The starting design is a nanobody of 112 residues, and it has no well-defined position on its target, the bacterial flagellar assembly factor FliW. Nothing here was measured in a laboratory: the structures and all effects on binding are computed.

Target sequence: MPKQKQTLIIPRLGTVRLSRRDIFHFPAGLIGFEQLKDYILVGSPDMEPLRWLIAVEDPTVGLPVLLPWYVLPHYELPAAYTDVTTYVPLVVVTLAAQATQITVNLKAPIVLNIRSRQGQQLILPGDRYSATHPLMLSADVASL

Starting design: EVQLVESGGGLVQAGGSLRLSCVASGITIETSLIAWYRQPPGNERDWVATIARRFIRYADSVKGRFTVSRDNAKNTLYLQMNSLEPEDTATYYCWDPRRKIWGQGTLVTVSS

Co-folded model of the target and the binder:
């Protein structure tokens, strides 16, 4: 990892200054990007509530993410990950040109451990949650 | 300690309006995801609306009649309820899903 301070140029988001404590380490990587291990979570006011999980090793790789409760207010994580002082869950959004085609992967949440600065992606058991949950159900983005 | 405290409930005639408040402590309302729920008498709690930053989502049953807003200086979330109907009768709650914290609730009764 770079020194205490590093500048990262991120396509579409611009320049970000980061330090070691901004980085989450994913020992197993993310699904589809297993070779990329280090990520930062960045946001932009004009993209809220979306955040971007950006690979430090290759900043052209970025995953739009949301807190799962934006999508499904009763979303539940396994008991091991419910401690809010330790874990922050994120779900990956698949963007599309039409808002009705935007989906969210509720089956494979990314869990950040904000104490250890590690992350992992889970695959939840069973069929309770969809990998392609529509973002535009009855809870549309009418306030946009 | 995180607390959510609802107020503003009462008795109102059909067609009327009420504004509910949810005062938060221990969290910052501006940056928190908070939901409104309601529990009709003898029924389970139903989702009403969710606010996160600038994004607000409403249940179909309340769209166009209910509006969520907030006052960041008072750390308070509001639910403005217009064109109330008897089926809107319920105890209304704030919910912080990340921390799994409910407020105490405030009762709204809509008479015909």
């Amino acid at each position: 990892m770079p020194k205490q301070k590093q500048t990262l140029i991120i396509p579409r988001l611009g320049t970000v200054r980061l330090s070691r404590r901004d980085i989450f380490h994913f020992p197993a990587g993310l699904i589809g990007f297993e070779q990329l291990k280090d990520y930062i979570l960045v946001g932009s006011p004009d993209m809220e509530p979306l955040r971007w999980l950006i690979a430090v090793e290759d900043p052209t790789v970025g995953l739009p993410v949301l807190l799962p409760w934006y999508v499904l207010p009763h979303y539940e994580l396994p008991a091991a990950y419910t401690d809010v002082t330790t874990y922050v869950p994120l779900v990956v959004v698949t963007l599309a040109a039409q808002a009705t085609q935007i989906t969210v992967n509720l089956k494979a949440p990314i869990v950040l451990n904000i104490r250890s600065r590690q992350g992992q992606q889970l695959i939840l058991p069973g069929d309770r949650y969809s990998a392609t949950h529509p973002l535009m159900l009855s809870a549309d983005v009418a306030s946009l | 300690e995180v607390q959510l405290v609802e107020s503003g409930g009462g008795l109102v005639q059909a067609g009327g309006s009420l504004r509910l408040s949810c005062v938060a402590s221990g969290i910052t309302i501006e940056t928190s995801l908070i939901a409104w729920y309601r529990q009709p008498p003898g029924n389970e709690r139903d989702w009403v609306a969710t606010i996160a930053r600038r994004f607000i989502r409403y249940a179909d049953s309340v769209k166009g009649r209910f509006t969520v807003s907030r006052d960041n200086a008072k750390n308070t979330l509001y639910l403005q309820m217009n064109s109330l109907e008897p089926e809107d009768t319920a105890t209304y709650y704030c919910w912080d899903p990340r921390r799994k914290i409910w407020g105490q609730g405030t009762l709204v009764t809509v008479s015909s």

Residues are numbered sequentially along each chain, rather than by an antibody scheme. Edits are always to the binder, whose three variable loops are CDR1, CDR2 and CDR3. Each variant is built from and compared with the incumbent, the best design so far.

## Variant 1: position 57

Q: What does Arg57Ile, in CDR2, do to the starting design?

A: The variant ranks lower. A long, positively charged side chain becomes a branched hydrophobic one, but neither design settles on the target, so there are no reliable contacts to explain the difference. The starting design remains the incumbent.

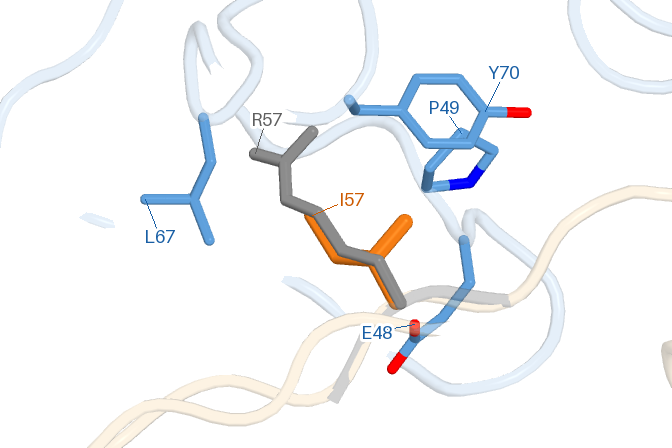
Arg57Ile near target Glu48, Pro49, Leu67 and Tyr70, with the old binder laid onto the new pose, the old side chain gray, the new one orange and target residues blue. Each close-up shows one of several predicted models, with close polar atoms joined by dashes; only those that persist from model to model count as bonds in the text.

## Variant 2: positions 33, 95 and 97

Q: How does Leu33Ile + Trp95Phe + Pro97Ala, spanning CDR1 and CDR3, fare?

A: Predicted binding is stronger, and all three edits carry forward. The binder now takes up a definite position. Ile33 rests against target Leu67, Trp69 and Tyr70, Phe95 against target His74, and Ala97 against target Trp69 and Pro73. Nonpolar side chains plausibly suit this ring-rich surface, though the gain cannot be assigned to any single edit.

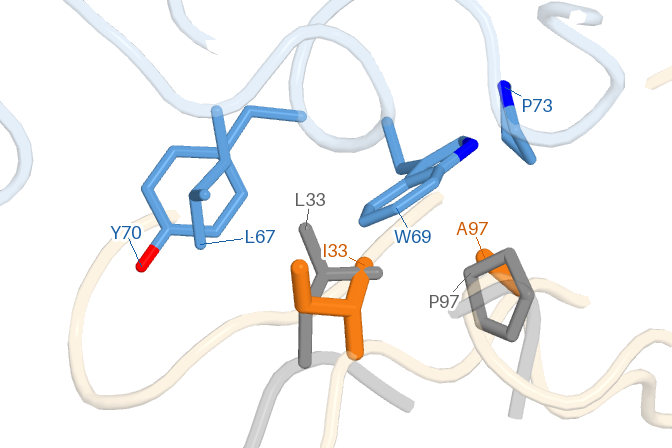
Leu33Ile and Pro97Ala with target Leu67, Trp69, Tyr70 and Pro73.

## Variant 3: positions 33 and 52

Q: What follows from Ile33Gln + Ala52Trp, in CDR1 and CDR2?

A: This pair ranks far lower and is dropped. In the incumbent, Ile33 meets target Leu67, Trp69 and Tyr70, and Ala52 also touches that tyrosine; the variant has no dependable pose. A polar amide may suit the hydrophobic patch poorly, tryptophan may be too large for the alanine's space, or both.

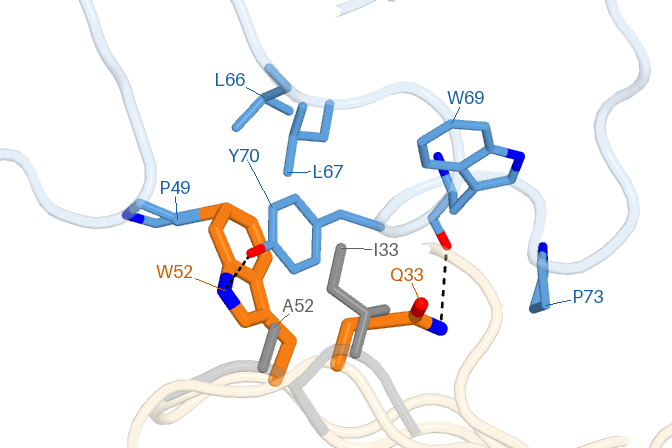
Ile33Gln and Ala52Trp among target Pro49, Leu67, Trp69 and Tyr70.

## Variant 4: position 57

Q: How does the binder respond to Arg57Lys?

A: Its rank is essentially unchanged, and the incumbent stays. Arg57 lies against target Val71 and hydrogen-bonds to the backbone of target Tyr70 and Val71, whereas lysine only grazes those residues and target Leu135. Elsewhere, binder Arg98 gains contact and a backbone hydrogen bond with target Val84, while binder Trp47 and Thr50 leave target Pro73. These changes may offset one another, and the arginine's hydrogen bonds appear dispensable here.

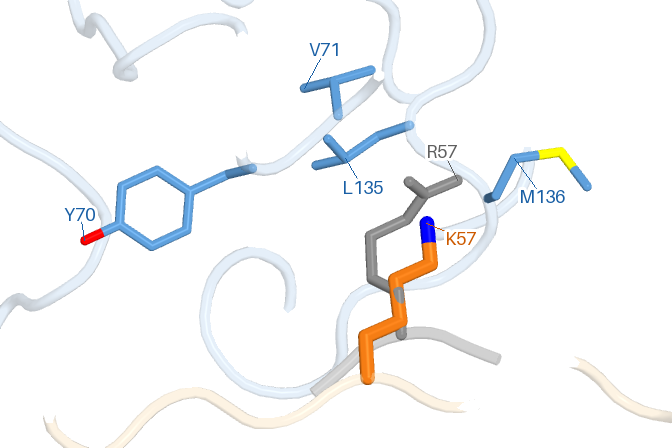
Arg57Lys beside target Tyr70, Val71, Leu135 and Met136.

## Variant 5: positions 50, 56 and 57

Q: What comes of Thr50Arg + Ile56Arg + Arg57Phe, all in CDR2?

A: Predicted binding is much weaker, so none is kept. The incumbent sets Thr50 against target Pro73, Ile56 against target Asp140 and Ala142, and Arg57 against target Tyr70 and Val71. The variant cannot be placed reliably. Long, charged arginines may fit badly where compact side chains sat, and phenylalanine offers no side-chain hydrogen bonds, but these effects cannot be separated.

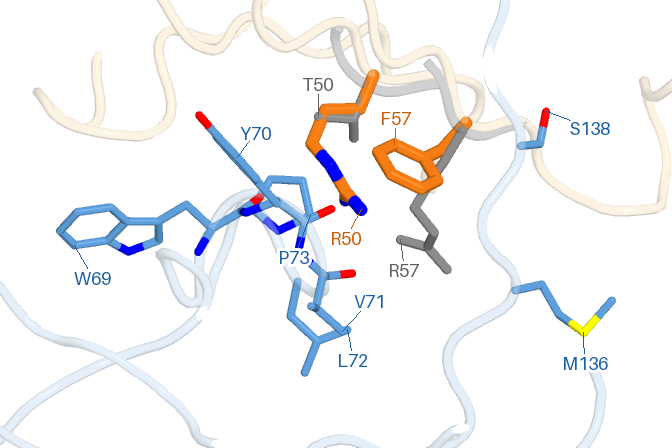
Thr50Arg and Arg57Phe near target Tyr70, Val71 and Pro73, with the variant laid onto the earlier design's pose.

## Variant 6: positions 57 and 100

Q: Where does Arg57Phe + Lys100Leu, in CDR2 and CDR3, rank?

A: It ranks far lower, leaving the incumbent in place. Arg57 donates hydrogen bonds to the target backbone at Tyr70 and Val71, and Lys100 does so at Pro73 and Tyr75. Neither replacement side chain can do this, and the pose becomes uncertain. Since lysine is tolerated at 57 without those bonds, the cause may instead be the rigid ring, the loss of positive charge or the edit at 100.

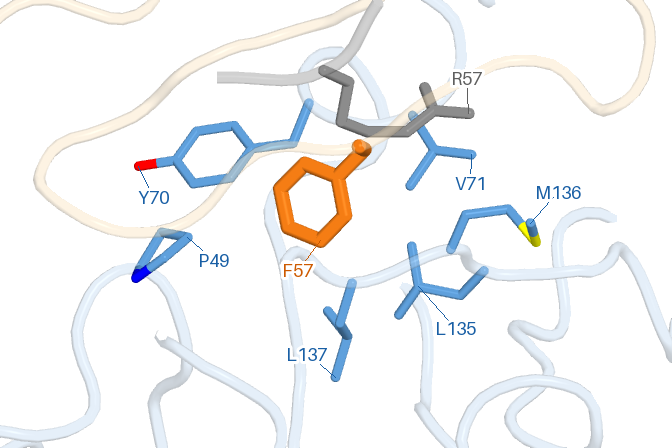
Arg57Phe near target Tyr70, Val71 and Leu135.

## Variant 7: position 98

Q: What is the effect of Arg98Pro in CDR3?

A: Predicted binding is much stronger, and Pro98 joins the incumbent. Both arginine and proline touch target Trp69, and binder Trp47 loses its contact with target Pro73, so the contacts alone do not explain the gain. Proline restricts the backbone and may hold the loop in a suitable shape, while its nonpolar ring is a natural partner for tryptophan.

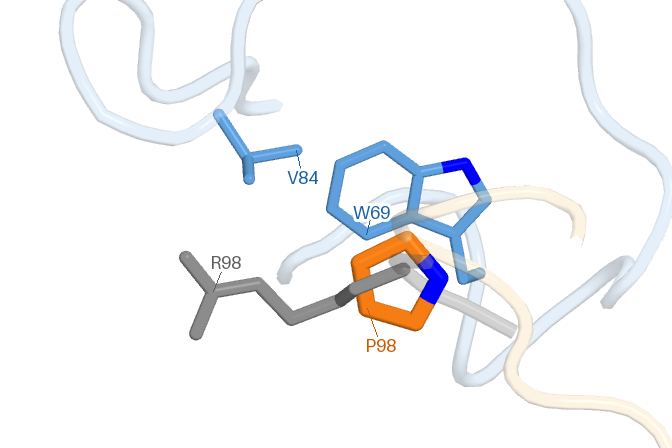
Arg98Pro with target Trp69 and Val84.

## Variant 8: positions 55 and 98

Q: What happens with Phe55Leu + Pro98Asn?

A: The design ranks far lower and is set aside. Phe55, in CDR2, sits against target Glu48, Pro49 and Tyr70, and Pro98 against target Trp69; after the edits, no clear pose remains. Leucine lacks the flat aromatic face, and asparagine is polar and more flexible than proline. Either could be responsible.

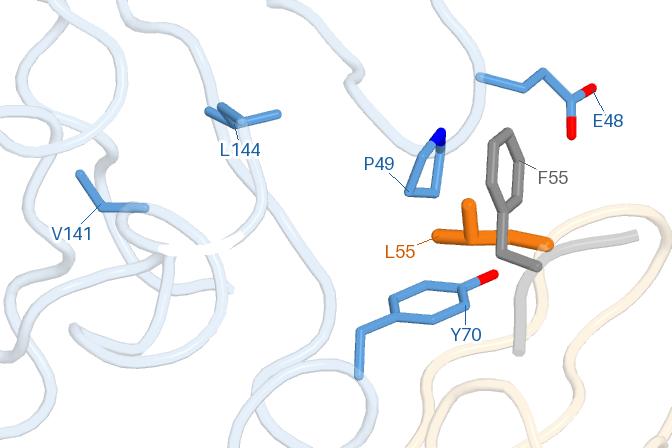
Phe55Leu near target Glu48, Pro49 and Tyr70.

## Variant 9: position 97

Q: How does Ala97Pro, which restores the starting residue, compare?

A: Predicted binding is weaker, so Ala97 stays. Proline touches target Trp69 and Pro73 just as alanine does, but binder Ala35 loses target Pro73. A new salt bridge from binder Arg53 to target Glu48 and a contact from binder Phe55 to target Leu144 do not make up the difference. This single edit supports alanine at 97, perhaps because proline there bends CDR3 less favorably.

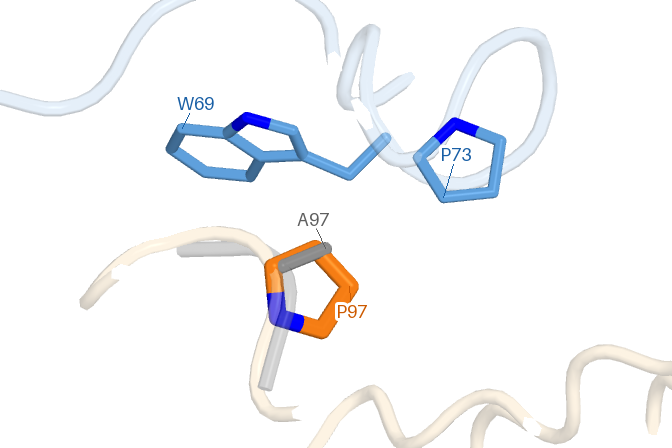
Ala97Pro with target Trp69 and Pro73.

## Variant 10: positions 33 and 56

Q: What does Ile33Glu + Ile56Val bring?

A: It brings a large fall in rank, and both edits are discarded. Glu33 keeps target Leu67 but loses the Trp69 and Tyr70 contacts that isoleucine makes. Val56 touches target Ala142 and forms a backbone-to-backbone hydrogen bond with target Asp140, where Ile56 only brushes Asp140 and Val141. A charge on the hydrophobic patch is the likelier culprit, although neither edit is tried alone.

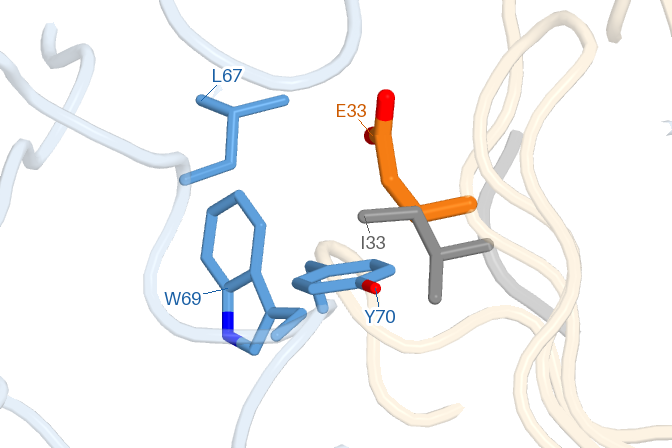
Ile33Glu beside target Leu67, Trp69 and Tyr70.

## Variant 11: positions 33, 55 and 99

Q: How does Ile33Val + Phe55Tyr + Arg99Tyr, with an edit in each loop, turn out?

A: Predicted binding is much weaker, and the incumbent stands. The binder shifts on the target. The shorter Val33 keeps target Trp69 but loses Leu67 and Tyr70, while Tyr55 keeps target Glu48 and Pro49 but also loses Tyr70. Tyr99 touches target Val84 as arginine does, and binder Pro98 now reaches it too. Reduced coverage of the Leu67 and Tyr70 surface may explain the drop.

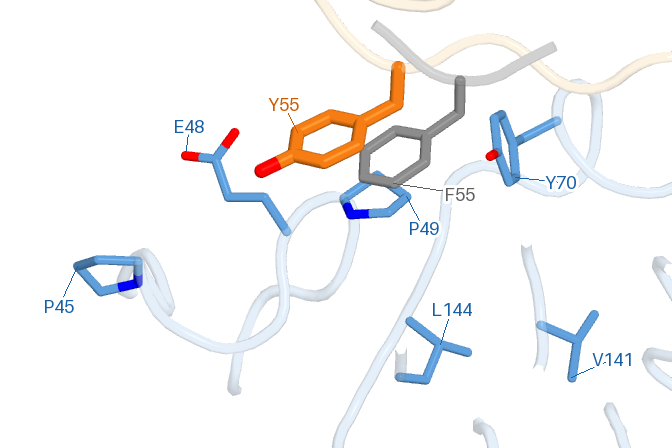
Phe55Tyr near target Glu48, Pro49 and Tyr70.

## Variant 12: positions 50, 57 and 97

Q: What results from Thr50Tyr + Arg57His + Ala97Trp?

A: This variant ranks far lower and goes no further. In the incumbent, Thr50 and Ala97 both touch target Pro73, Ala97 also meets target Trp69, and Arg57 bonds to the target backbone at Tyr70 and Val71. The variant has no settled position. Large rings may crowd target Pro73, and histidine lacks arginine's reach, but no edit can be singled out.

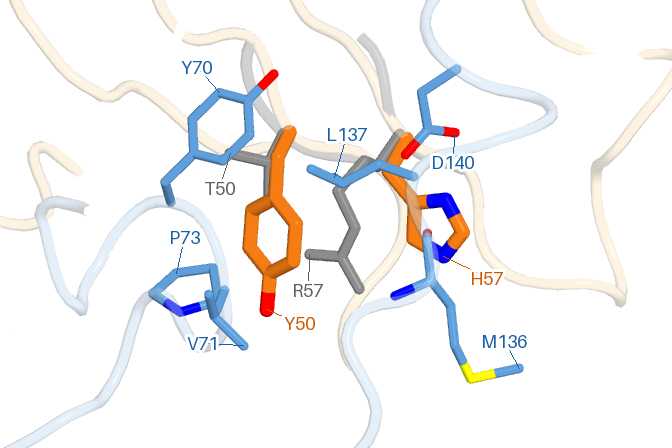
Arg57His and Thr50Tyr near target Tyr70, Val71 and Pro73, with the variant laid onto the earlier design's pose.

## Variant 13: positions 52 and 55

Q: What does Ala52Gly + Phe55Trp do in CDR2?

A: The pair ranks higher and becomes part of the incumbent. Gly52 gives up alanine's contact with target Tyr70 and only skims target Ala142. Trp55 keeps phenylalanine's contacts with target Pro49 and Tyr70, though not Glu48. Binder Arg54 now reaches target Pro45 and Glu48, and binder Lys100 reaches target Glu76. Removing the methyl group may make room for the larger ring, but the credit belongs to the pair.

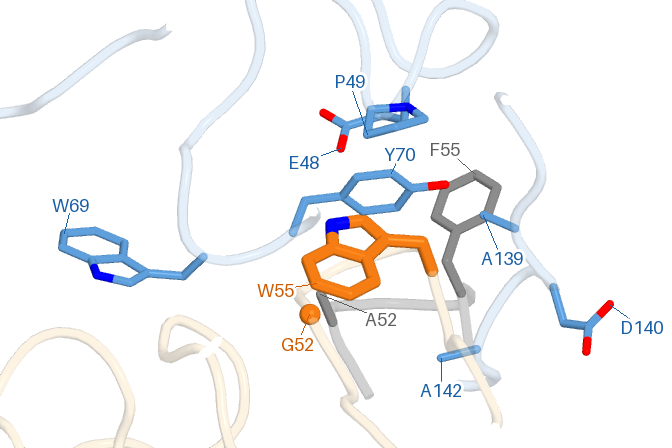
Phe55Trp and Ala52Gly with target Glu48, Pro49, Tyr70 and Ala142.

## Variant 14: positions 58 and 100

Q: How does Tyr58Phe + Lys100His, in CDR2 and CDR3, perform?

A: Predicted binding is weaker, and neither edit is retained. Tyr58 lightly touches target Asp140, while phenylalanine makes no lasting contact. His100 meets target His74 and Glu76 and hydrogen-bonds to the latter, but lacks lysine's bond to the backbone of target Tyr75. Lysine's positive charge may better suit the neighboring glutamate, though the missing hydroxyl at 58 could also matter.

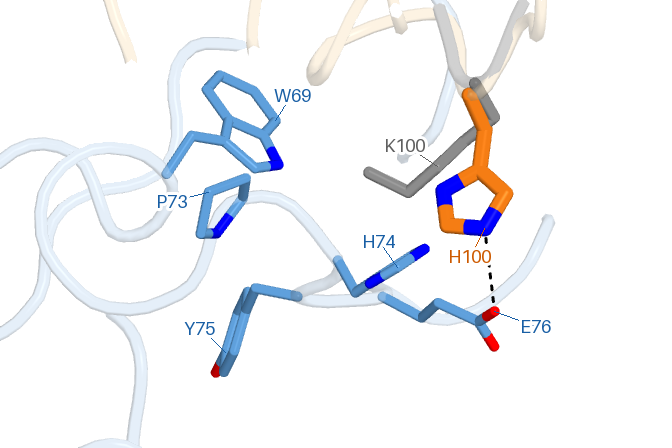
Lys100His beside target His74, Tyr75 and Glu76.

## Variant 15: positions 55 and 57

Q: What is the outcome of Trp55Phe + Arg57Lys?

A: It ranks lower, so the incumbent is unchanged. Phe55 keeps target Pro49 and Tyr70 and adds Val141, and binder Ile33 gains target Tyr70. Lys57 loses arginine's contact and backbone hydrogen bond with that tyrosine, only grazing target Val71 and Leu135. Lysine made little difference earlier, which hints that the smaller ring at 55 is costly, although the surrounding design has since changed.

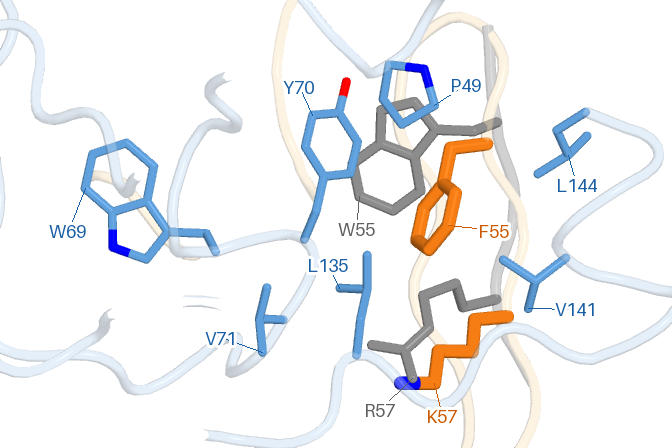
Trp55Phe and Arg57Lys among target Pro49, Tyr70, Val71, Leu135 and Val141.

## Variant 16: positions 98 and 99

Q: What does Pro98Arg + Arg99Leu do in CDR3?

A: Predicted binding is weaker, and the edits are left behind. Arg98 keeps proline's contact with target Trp69 and adds Val84, which Leu99 touches just as Arg99 does. Binder Lys100, however, loses target Glu76. The result fits the idea that proline helps by shaping the loop, though the edit at 99 may contribute.

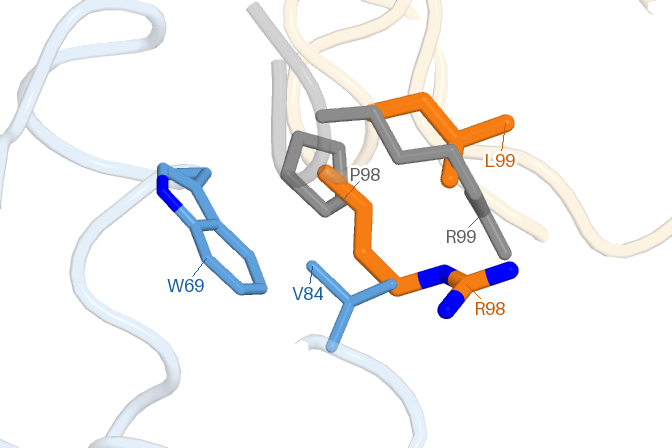
Pro98Arg and Arg99Leu with target Trp69 and Val84.

## Variant 17: positions 55 and 98

Q: How does Trp55Phe + Pro98Arg, restoring two starting residues, fare?

A: It ranks far lower and is not adopted. Phe55 keeps target Tyr70 but loses Pro49. Arg98 keeps target Trp69, adds Val84 and hydrogen-bonds to the backbone of target Tyr87. Elsewhere, binder Ala35 and Tyr37 lose target Pro73, while binder Arg54 leaves target Pro45 and comes near the like-charged target Arg51. These wider losses and the possible repulsion seem to outweigh the new contacts.

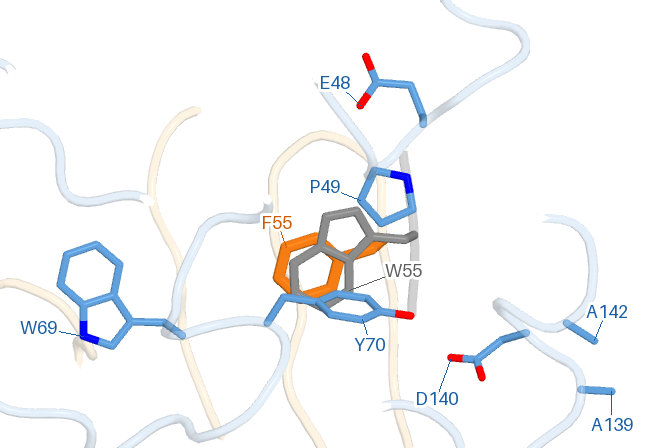
Trp55Phe near target Glu48, Pro49, Trp69 and Tyr70.

## The final design

The best design overall is variant 13, which carries Leu33Ile + Ala52Gly + Phe55Trp + Trp95Phe + Pro97Ala + Arg98Pro. It ranks far higher than the starting design, and its interface is predicted with confidence.

Final sequence: EVQLVESGGGLVQAGGSLRLSCVASGITIETSIIAWYRQPPGNERDWVATIGRRWIRYADSVKGRFTVSRDNAKNTLYLQMNSLEPEDTATYYCFDAPRKIWGQGTLVTVSS

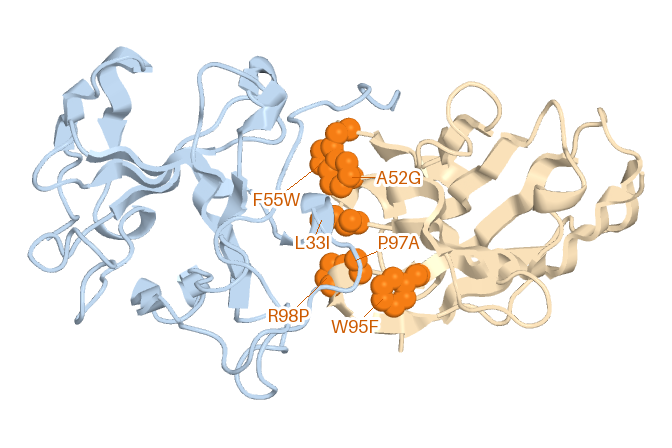
The whole final complex, with the target pale blue, the binder pale orange and the side chains that differ from the start as orange spheres.

## What this target wants

The modelled interface centers on the target's helical Trp69 and Tyr70 and the nearby loop residues Leu67, Pro73 and His74. The predictions favor covering this surface with nonpolar binder side chains: isoleucine at 33, alanine at 97, proline at 98 and phenylalanine at 95. Binder Ala35 and the framework residues Tyr37 and Trp47 surround target Pro73, with Tyr37 also hydrogen-bonding to target His74. Pro98 and Ala97 have the clearest support, since each is tested by a single edit.

In CDR2, the predictions favor tryptophan at 55, against target Pro49 and Tyr70, paired with glycine at 52. Binder Ile51 and Ile56 meet target Ala142, and the backbone of Ile56 bonds to that of target Asp140. Long, positively charged side chains complete the preferred design: Arg54 by target Pro45 and Glu48, Arg57 at the backbone of target Tyr70, Arg99 against target Val84, and Lys100 by target Tyr75 and Glu76.

The predictions disfavor proline at 97 and arginine at 98. With less certainty, because these edits come in combinations, they also argue against polar or shorter side chains at 33, bulky ones at 50, 52 and 97, leucine or tyrosine at 55, rings at 57, and replacing the lysine at 100.